The binder covers a surface of a Streptomyces GAF domain-containing protein formed by helices, a short stretch of strand and the loops between them. Positively charged side chains, mostly arginines, lie there among nonpolar ones.

Target sequence: MHERESLIRHLGVPTGPDEIMDEFATSLATSTDFLYGFVNVFLAQQTFVGLHNPPPDSGHMILGRSMSLEHGWCPAVVRRRMALPLHDVYANCRFAGNYVVDAVGIRSYFGSPLIHPETGITLGTVCVIDPDVRTLADSRRLLGLVKSAGAEVLHTLIASANDR

Starting binder, a 72-residue minibinder: MDKKAVEKFLRKVAKETEKEFEEAGYDLQDFTEMQLFYLNSEGSFGSFTDEEEDEIDEILEEIYQEQERRRQ

Folding the sequences together gives this model.
């Protein structure tokens, strides 16, 4: 999206791996007890500027820094401009049959959009994914943590832009 | 979409969760996100088109506003 790319450039948002964004991703994965955490910026691809993987010797897949815009659940978050709690990706047929389920073995996803407050342009998402399902009862807490992390990421990005 | 059945479900769950959501300080977006989560988790309604999702959002906004008016 041309408007999104222009805003990303204007704000100085990272477009590749970033140490501070990785710290956000790790903090989110840790607080939710999910194996994977992301700060995902939408460019030509989904760009994981923040990324938390499980340990390399864990037996779990280690994800790279990009994903096609057609894969995963974050495209729906960006389109709807709403956080998406999927405690069990199979509980909703709309979200079943996803490449990430087949390729990585993921069963749960919680994501929140990074909406720039002044423009309304969505920069990307923060999200967590895990091979285990979560409970319906825990979903409000998990969604709250993800939305709070998204707010913190946005605040950091805007504060950094203002300091330039 | 069976709009009457969907609305009946949404009103039932919104009533059941009203106290918890009020205590949590949920705004319209928080409310909508969680009510859609419960609707989609029900499993009996299948998937919705973009147009049907817009209709659901309108129903949810109406329910939210009714709850807000009662609290004033």
């Amino acid at each position: 999206m041309h408007e999104r790319e222009s805003l990303i450039r204007h704000l100085g948002v990272p477009t590749g791996p970033d140490e501070i964004m990785d710290e956000f991703a790790t903090s989110l994965a840790t607080s939710t007890d999910f194996l994977y955490g992301f700060v995902n910026v939408f460019l030509a691809q989904q760009t994981f500027v923040g990324l938390h993987n499980p340990p390399p010797d864990s037996g779990h897949m280690i994800l790279g820094r990009s994903m096609s815009l057609e894969h995963g659940w974050c495209p729906a978050v960006v389109r709807r401009r709403m956080a998406l709690p999927l405690h069990d990706v199979y509980a909703n047929c709309r979200f079943a049959g996803n490449y990430v389920v087949d390729a990585v073995g993921i069963r749960s996803y919680f994501g929140s959009p990074l909406i720039h407050p002044e423009t309304g342009i969505t920069l990307g998402t923060v999200c967590v994914i895990d091979p285990d399902v979560r409970t319906l009862a825990d979903s409000r807490r998990l969604l709250g943590l993800v939305k709070s992390a998204g707010a913190e990421v946005l605040h950091t990005l805007i504060a950094s832009a203002n300091d330039r | 979409m069976d709009k009457k059945a969907v609305e009946k479900f949404l009103r039932k769950v919104a009533k059941e969760t009203e106290k918890e959501f009020e205590e949590a300080g949920y705004d319209l977006q928080d409310f909508t996100e969680m009510q859609l989560f419960y609707l989609n988790s029900e499993g009996s309604f299948g998937s919705f088109t973009d147009e049907e999702e817009d209709e659901i959002d309108e129903i949810l906004e109406e329910i939210y506003q009714e709850q807000e008016r009662r609290r004033q």

All structures and binding effects described here are computed, and none has been measured.

In the starting model, the binder's second helix lies across target Met82, Pro85, His87 and Leu136. Its first helix reaches target Arg140, and its third faces target Arg79, Arg80 and Arg94. Each step mutates the best design so far and is compared with it.

## Step 1: Positions 36 and 47

What happens when binder Leu36, in the second helix, changes to Trp and loop residue Ser47 to Thr?

The pair is predicted to improve binding and is carried forward. Leu36 only grazes target Arg80 and Met82, whereas the broad indole ring rests against both. Thr47 keeps serine's contact with target Arg94. Better packing by tryptophan is the likelier explanation, although this step cannot separate the mutations.

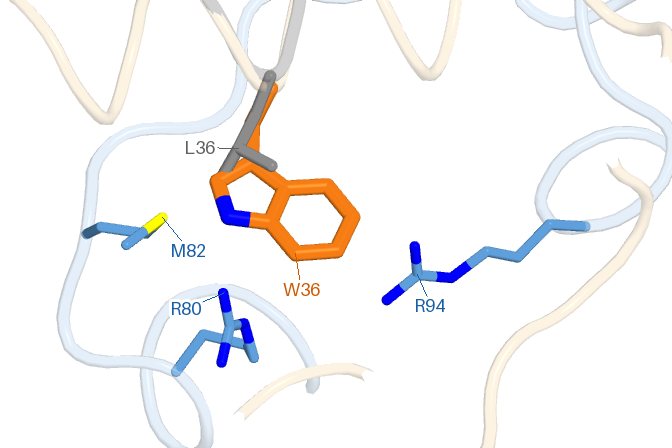
Leu36 to Trp near target Arg80, Met82 and Arg94, with the old side chain gray, the new one orange and target residues blue. Here and below, any dashes link polar atoms that lie close in one sampled model; the text goes by what most predictions agree on, which may be fewer bonds.

## Step 2: Position 35

How does Gln35 to Met, in the binder's second helix, fare?

The calculation favors it, and Met35 is kept. Neither side chain makes a lasting contact with the target, so the contacts do not explain the gain. Methionine may suit the binder's own helix or core better.

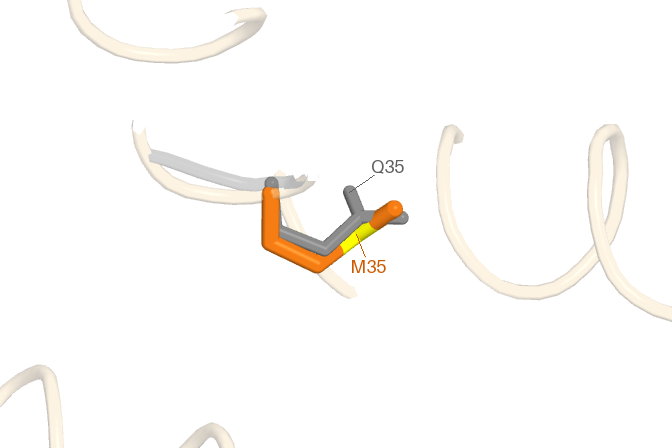
Gln35 to Met, with no target residue close enough to be drawn.

## Step 3: Positions 38 and 39

What follows from Tyr38 to Asp and Leu39 to Ala, neighbors in the binder's second helix?

The variant is predicted to bind far worse and is dropped. Beforehand, Tyr38 just brushes target Arg140 and Leu39 just brushes target Asn92. Afterward, the binder cannot be placed reliably. Such light contacts hardly explain the loss. Removing two bulky side chains and introducing aspartate, a poor helix former, may unsettle the binder itself.

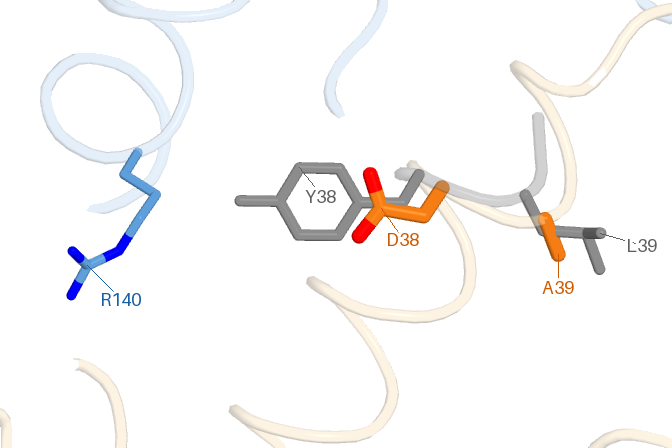
Tyr38 to Asp and Leu39 to Ala, laid onto the earlier design's pose, with target Arg140.

## Step 4: Positions 34 and 57

What is the effect of Met34 to Tyr in the binder's second helix with Asp57 to Val in its third?

This combination is predicted to be strongly deleterious and is discarded. Met34 lies against target Arg140, and Asp57 forms a salt bridge with target Arg80. The variant has no trustworthy pose from which to read new contacts. Valine cannot supply the charge, and tyrosine may fit poorly where flexible methionine sits. Either could be responsible.

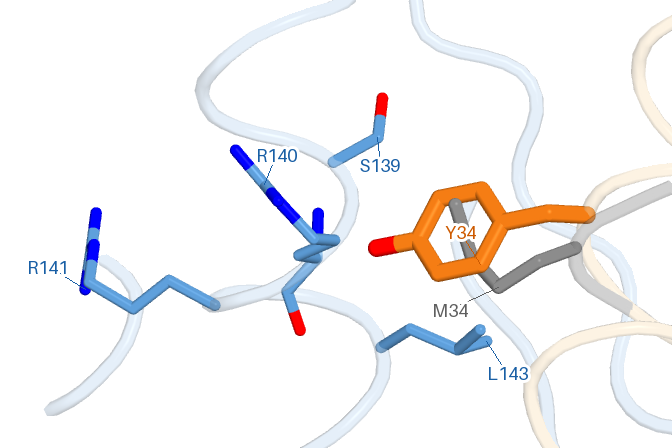
Met34 to Tyr with target Ser139, Arg140, Arg141 and Leu143.

## Step 5: Positions 29 and 39

How does the binder respond to Gln29 to Met and Leu39 to Gly, both in its second helix?

Predicted binding is greatly impaired, so neither mutation stays. Gln29 hydrogen-bonds to the backbone of target Arg81, a role methionine's side chain cannot fill. Leu39 scarcely reaches target Asn92, but glycine tends to loosen a helix. The variant's placement is too uncertain to tell these causes apart.

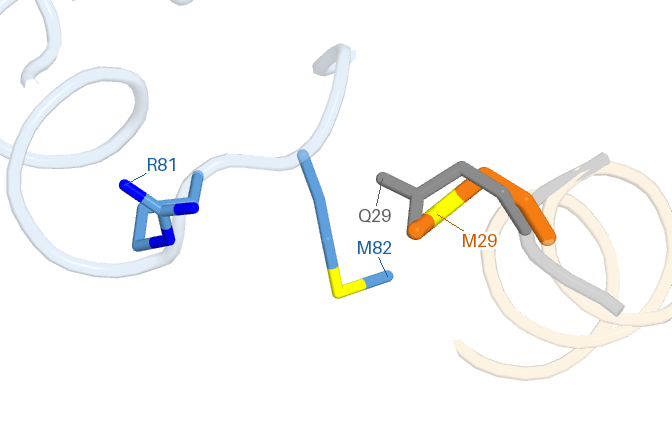
Gln29 to Met with target Arg81 and Met82.

## Step 6: Positions 21 and 46

What comes of Phe21 to Asn in the binder's first helix together with Gly46 to Gln in a loop?

The result is predicted to bind better and becomes the best design so far. Phe21 leans against target Arg140, while Asn21 hydrogen-bonds to it, and binder Tyr26 now settles against that arginine too. Gln46 gives up glycine's faint contacts with target Asn92, Cys93 and Arg94. The gain plausibly arises around Arg140, whose guanidinium group readily donates hydrogen bonds, but neither mutation is tested alone.

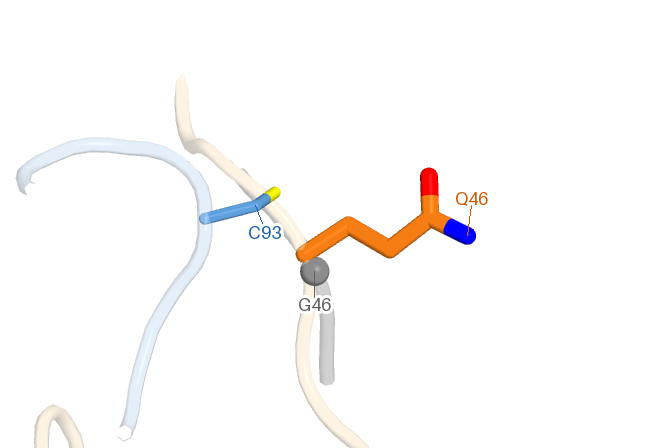
Gly46 to Gln with target Cys93.

## Step 7: Positions 29 and 42

What if Gln29 to Met, in the binder's second helix, is paired with Glu42 to Pro in the following loop?

The calculation strongly disfavors the pair, and it is set aside. Met29 trades the hydrogen bond to the backbone of target Arg81 for contact with target Met82. Pro42 meets target Ala91, where glutamate has no stable partner. Both variants carrying Met29 fare badly, which suggests that the hydrogen bond matters, although proline may also distort the loop.

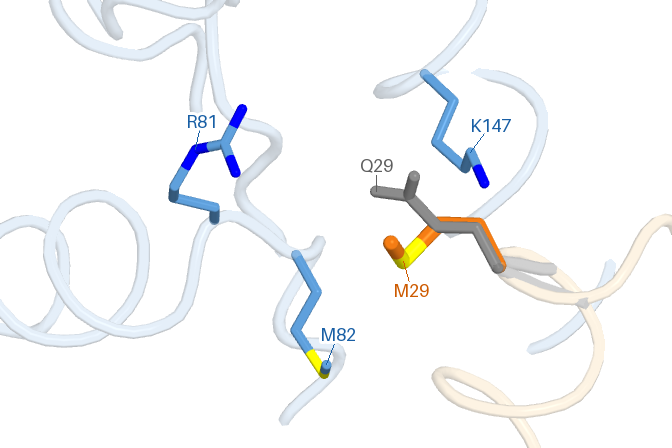
Gln29 to Met with target Arg81, Met82 and Lys147.

## Step 8: Positions 21 and 40

How do Asn21 to Phe in the binder's first helix and Asn40 to Tyr in its second perform together?

They are predicted to impair binding severely and are not retained. The restored Phe21 loses the hydrogen bond to target Arg140 and hardly reaches it. Asn40 touches target Phe95, while Tyr40 extends to target Leu84 and Asn92 as well. Binder Met34 also gains contact with target Leu143. The added packing apparently fails to offset the lost bond, or carries a cost of its own.

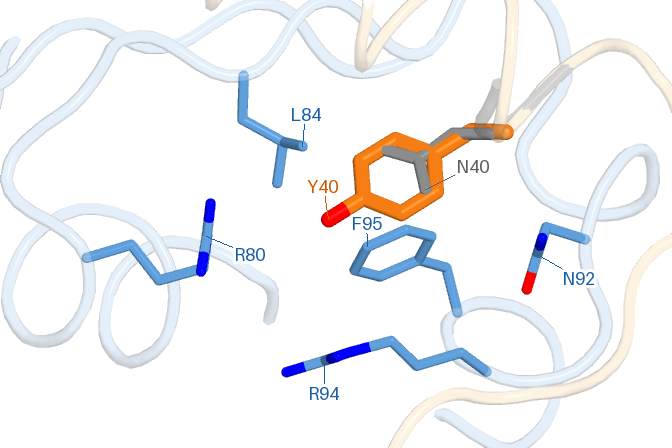
Asn40 to Tyr with target Arg80, Leu84, Asn92, Arg94 and Phe95.

## Step 9: Position 36

What does Trp36 to Gly do in the binder's second helix?

It is predicted to be deleterious, and tryptophan stays. With no side chain, glycine loses the packing against target Arg80 and Met82. This supports a role for the ring in step 1, although glycine's flexibility may also weaken the helix.

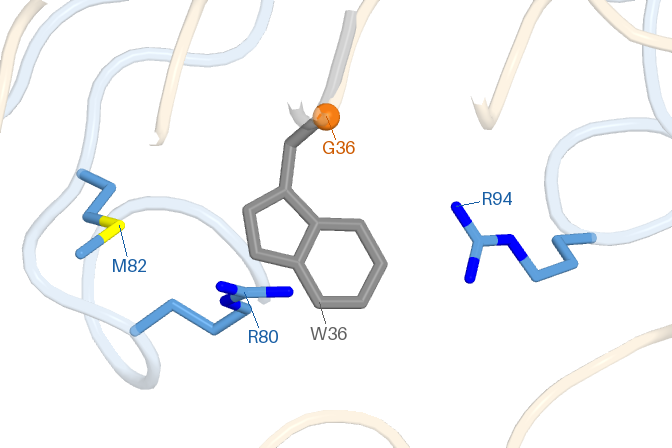
Trp36 to Gly with target Arg80, Met82 and Arg94.

## Step 10: Positions 26 and 37

What results from Tyr26 to Leu in a binder loop and Phe37 to Ser in the second helix?

Much worse binding is predicted, and the variant is abandoned. Tyr26 both lies against and hydrogen-bonds to target Arg140, which leucine only skims. Phe37 nestles among target Pro85, His87, Leu136 and Ser139, but serine keeps only Pro85. New contacts from binder Asn40 to target Leu86 and from binder Asp50 to target Arg79 do not compensate. Losing either aromatic residue could explain the result.

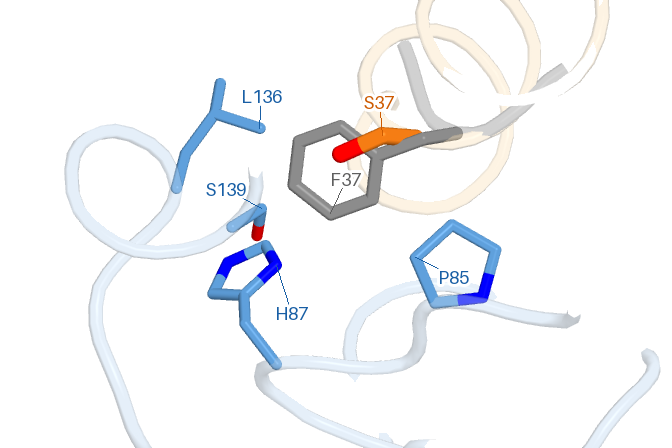
Phe37 to Ser with target Pro85, His87, Leu136 and Ser139.

## Step 11: Position 40

How does Asn40 to Tyr, in the binder's second helix, fare by itself?

The calculation disfavors it, so Asn40 remains. Tyrosine again adds target Leu84 and Asn92 to the contact with target Phe95. More contact is not necessarily a better fit, and the ring may crowd this site. The loss is smaller than in step 8, suggesting that replacing Asn21 adds a separate penalty there.

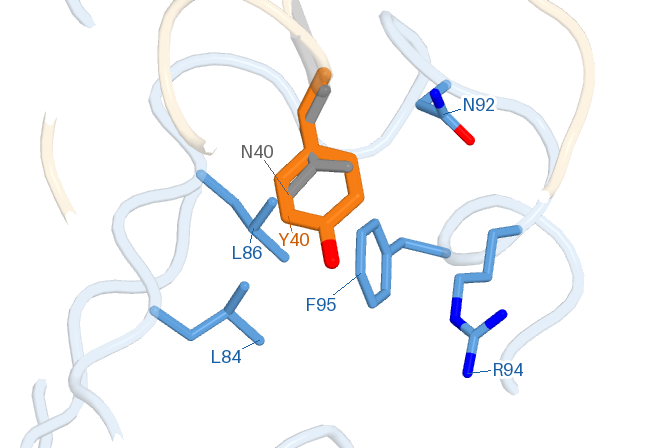
Asn40 to Tyr with target Leu84, Leu86, Asn92, Arg94 and Phe95.

## Step 12: Positions 37 and 53

What happens with Phe37 to Tyr in the binder's second helix and Glu53 to Arg in its third?

The pair is predicted to be highly deleterious and is rejected. Tyr37 keeps phenylalanine's contacts and adds hydrogen bonds to target His87 and Ser139. Arg53, however, gives up glutamate's salt bridges with target Arg79, Arg80 and Arg94, and puts a positive charge against Arg80. Binder Asp50 also loses its bridge to target Arg79, and binder Thr32 its contact with target Met82. Charge reversal is the probable cause, leaving the value of Tyr37 unresolved.

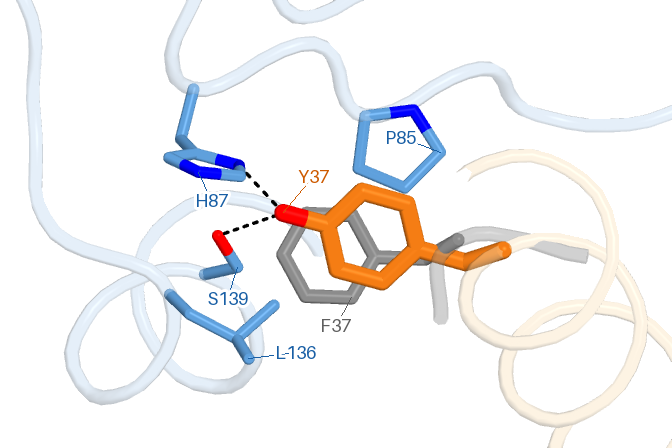
Phe37 to Tyr with target Pro85, His87, Leu136 and Ser139.

## Step 13: Position 39

What is the effect of Leu39 to Phe in the binder's second helix?

It is predicted to be roughly neutral, and leucine is retained. Leucine's marginal contact with target Asn92 disappears, while binder Phe48 comes to rest on target Arg94. Position 39 seems to offer the target little directly. Given steps 3 and 5, its bulk may support the binder, though both of those include another mutation.

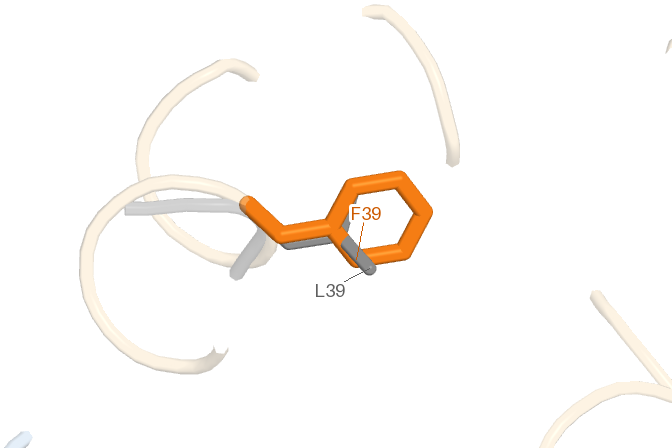
Leu39 to Phe, with no target residue near enough to be shown.

## Step 14: Positions 34 and 57

What follows from Met34 to Ala in the binder's second helix and Asp57 to Ser in its third?

This variant is predicted to bind far worse and goes no further. Alanine no longer reaches target Arg140, serine loses the salt bridge to target Arg80, and binder Phe37 slips away from target His87. As in step 4, the methionine and the charge disappear together, so their separate contributions remain unknown.

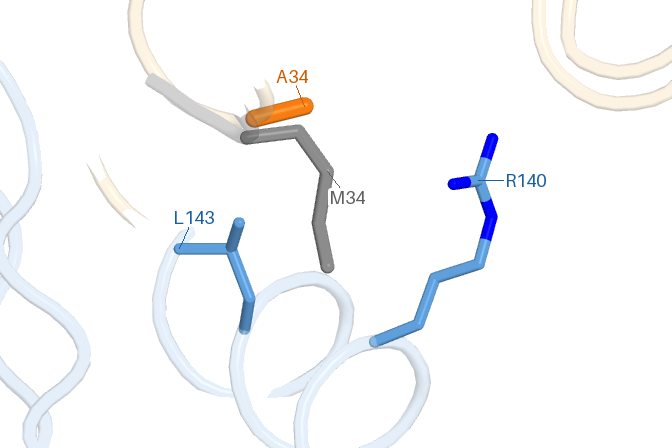
Met34 to Ala with target Arg140 and Leu143.

## Step 15: Positions 36 and 37

How do Trp36 to Leu and Phe37 to Leu, side by side in the binder's second helix, turn out?

They are strongly disfavored by the calculation, and both rings are kept. Leu36 makes only glancing contact with target Arg80 and Met82. Leu37 holds target Pro85, Leu136 and Ser139 but misses His87, which instead hydrogen-bonds to binder Ser41. Nonpolar character alone seems insufficient across this pair, probably because leucine covers less surface than a ring.

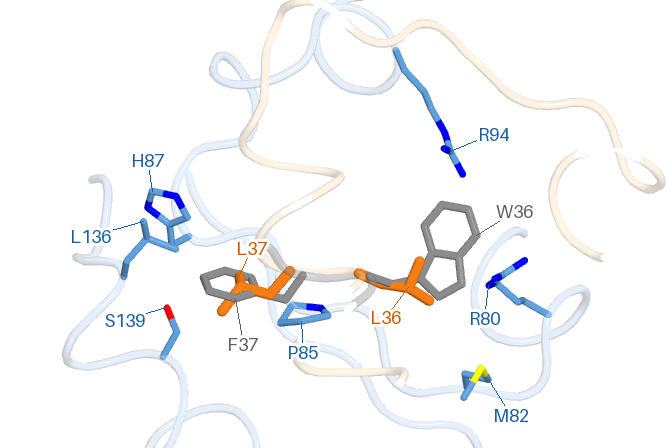
Phe37 to Leu and Trp36 to Leu with target Arg80, Met82, Pro85, His87, Arg94, Leu136 and Ser139.

## Step 16: Position 48

What does Phe48 to Tyr do in the loop before the binder's third helix?

Predicted binding is essentially unchanged, and the mutation is not adopted. Tyrosine lies against target Arg94, which phenylalanine only grazes, but the closer contact brings no evident benefit. Either ring appears acceptable.

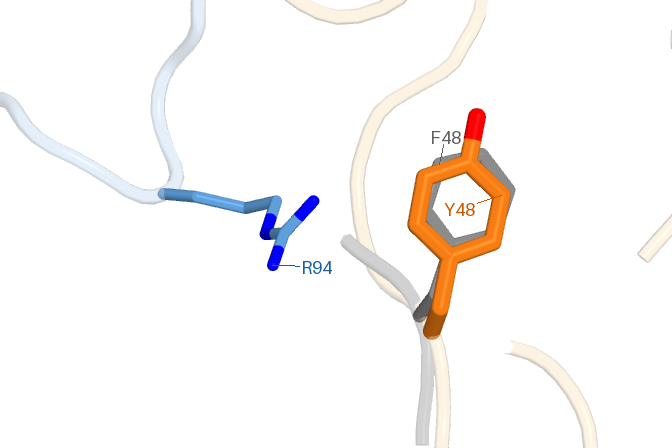
Phe48 to Tyr with target Arg94.

## What this target wants

The best design overall comes from step 6 and carries Phe21 to Asn, Gln35 to Met, Leu36 to Trp, Gly46 to Gln and Ser47 to Thr. It is predicted to bind far better than the start, with a confidently modelled interface.

Final sequence: MDKKAVEKFLRKVAKETEKENEEAGYDLQDFTEMMWFYLNSEGSFQTFTDEEEDEIDEILEEIYQEQERRRQ

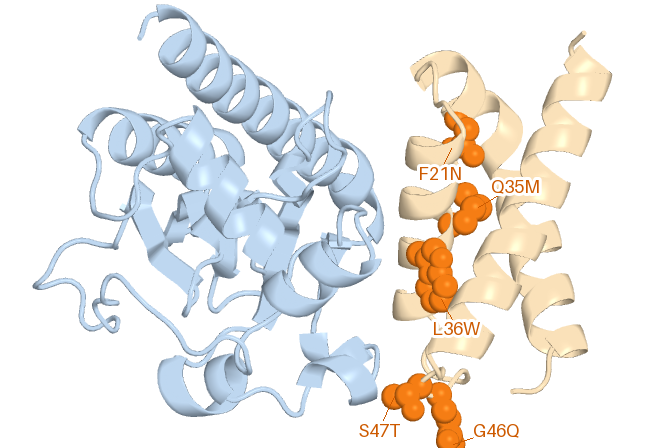
The whole final complex, with the target pale blue, the binder pale orange and side chains that differ from the start as orange spheres.

The predictions favor aromatic side chains at the center of the binder's second helix: Trp36 against target Arg80 and Met82, and Phe37 among target Pro85, His87, Leu136 and Ser139. Around target Arg140, they favor hydrogen-bonding Asn21 and Tyr26, with flexible Met34 alongside. Binder Met35 is also favored, for reasons the contacts do not reveal.

The favored design meets the target's positive charges with acids. Binder Asp50, Glu53 and Asp57 face the cluster of target Arg79, Arg80 and Arg94, while binder Asp30 and Glu33 pair with target Lys147 and binder Glu20 with target Arg140. Binder Gln29 and Glu33 also hydrogen-bond to the target's backbone. Much of the support for individual residues comes from paired mutations, and Glu20, Asp30, Glu33 and Asp50 are never varied.

The calculations disfavor glycine at binder position 36 and tyrosine at 40, and are indifferent to Phe39 or Tyr48. Less directly, they argue against shrinking positions 37 to 39, giving up the hydrogen bonds of Asn21 and Gln29, and removing or reversing the negative charge that faces the target's arginines.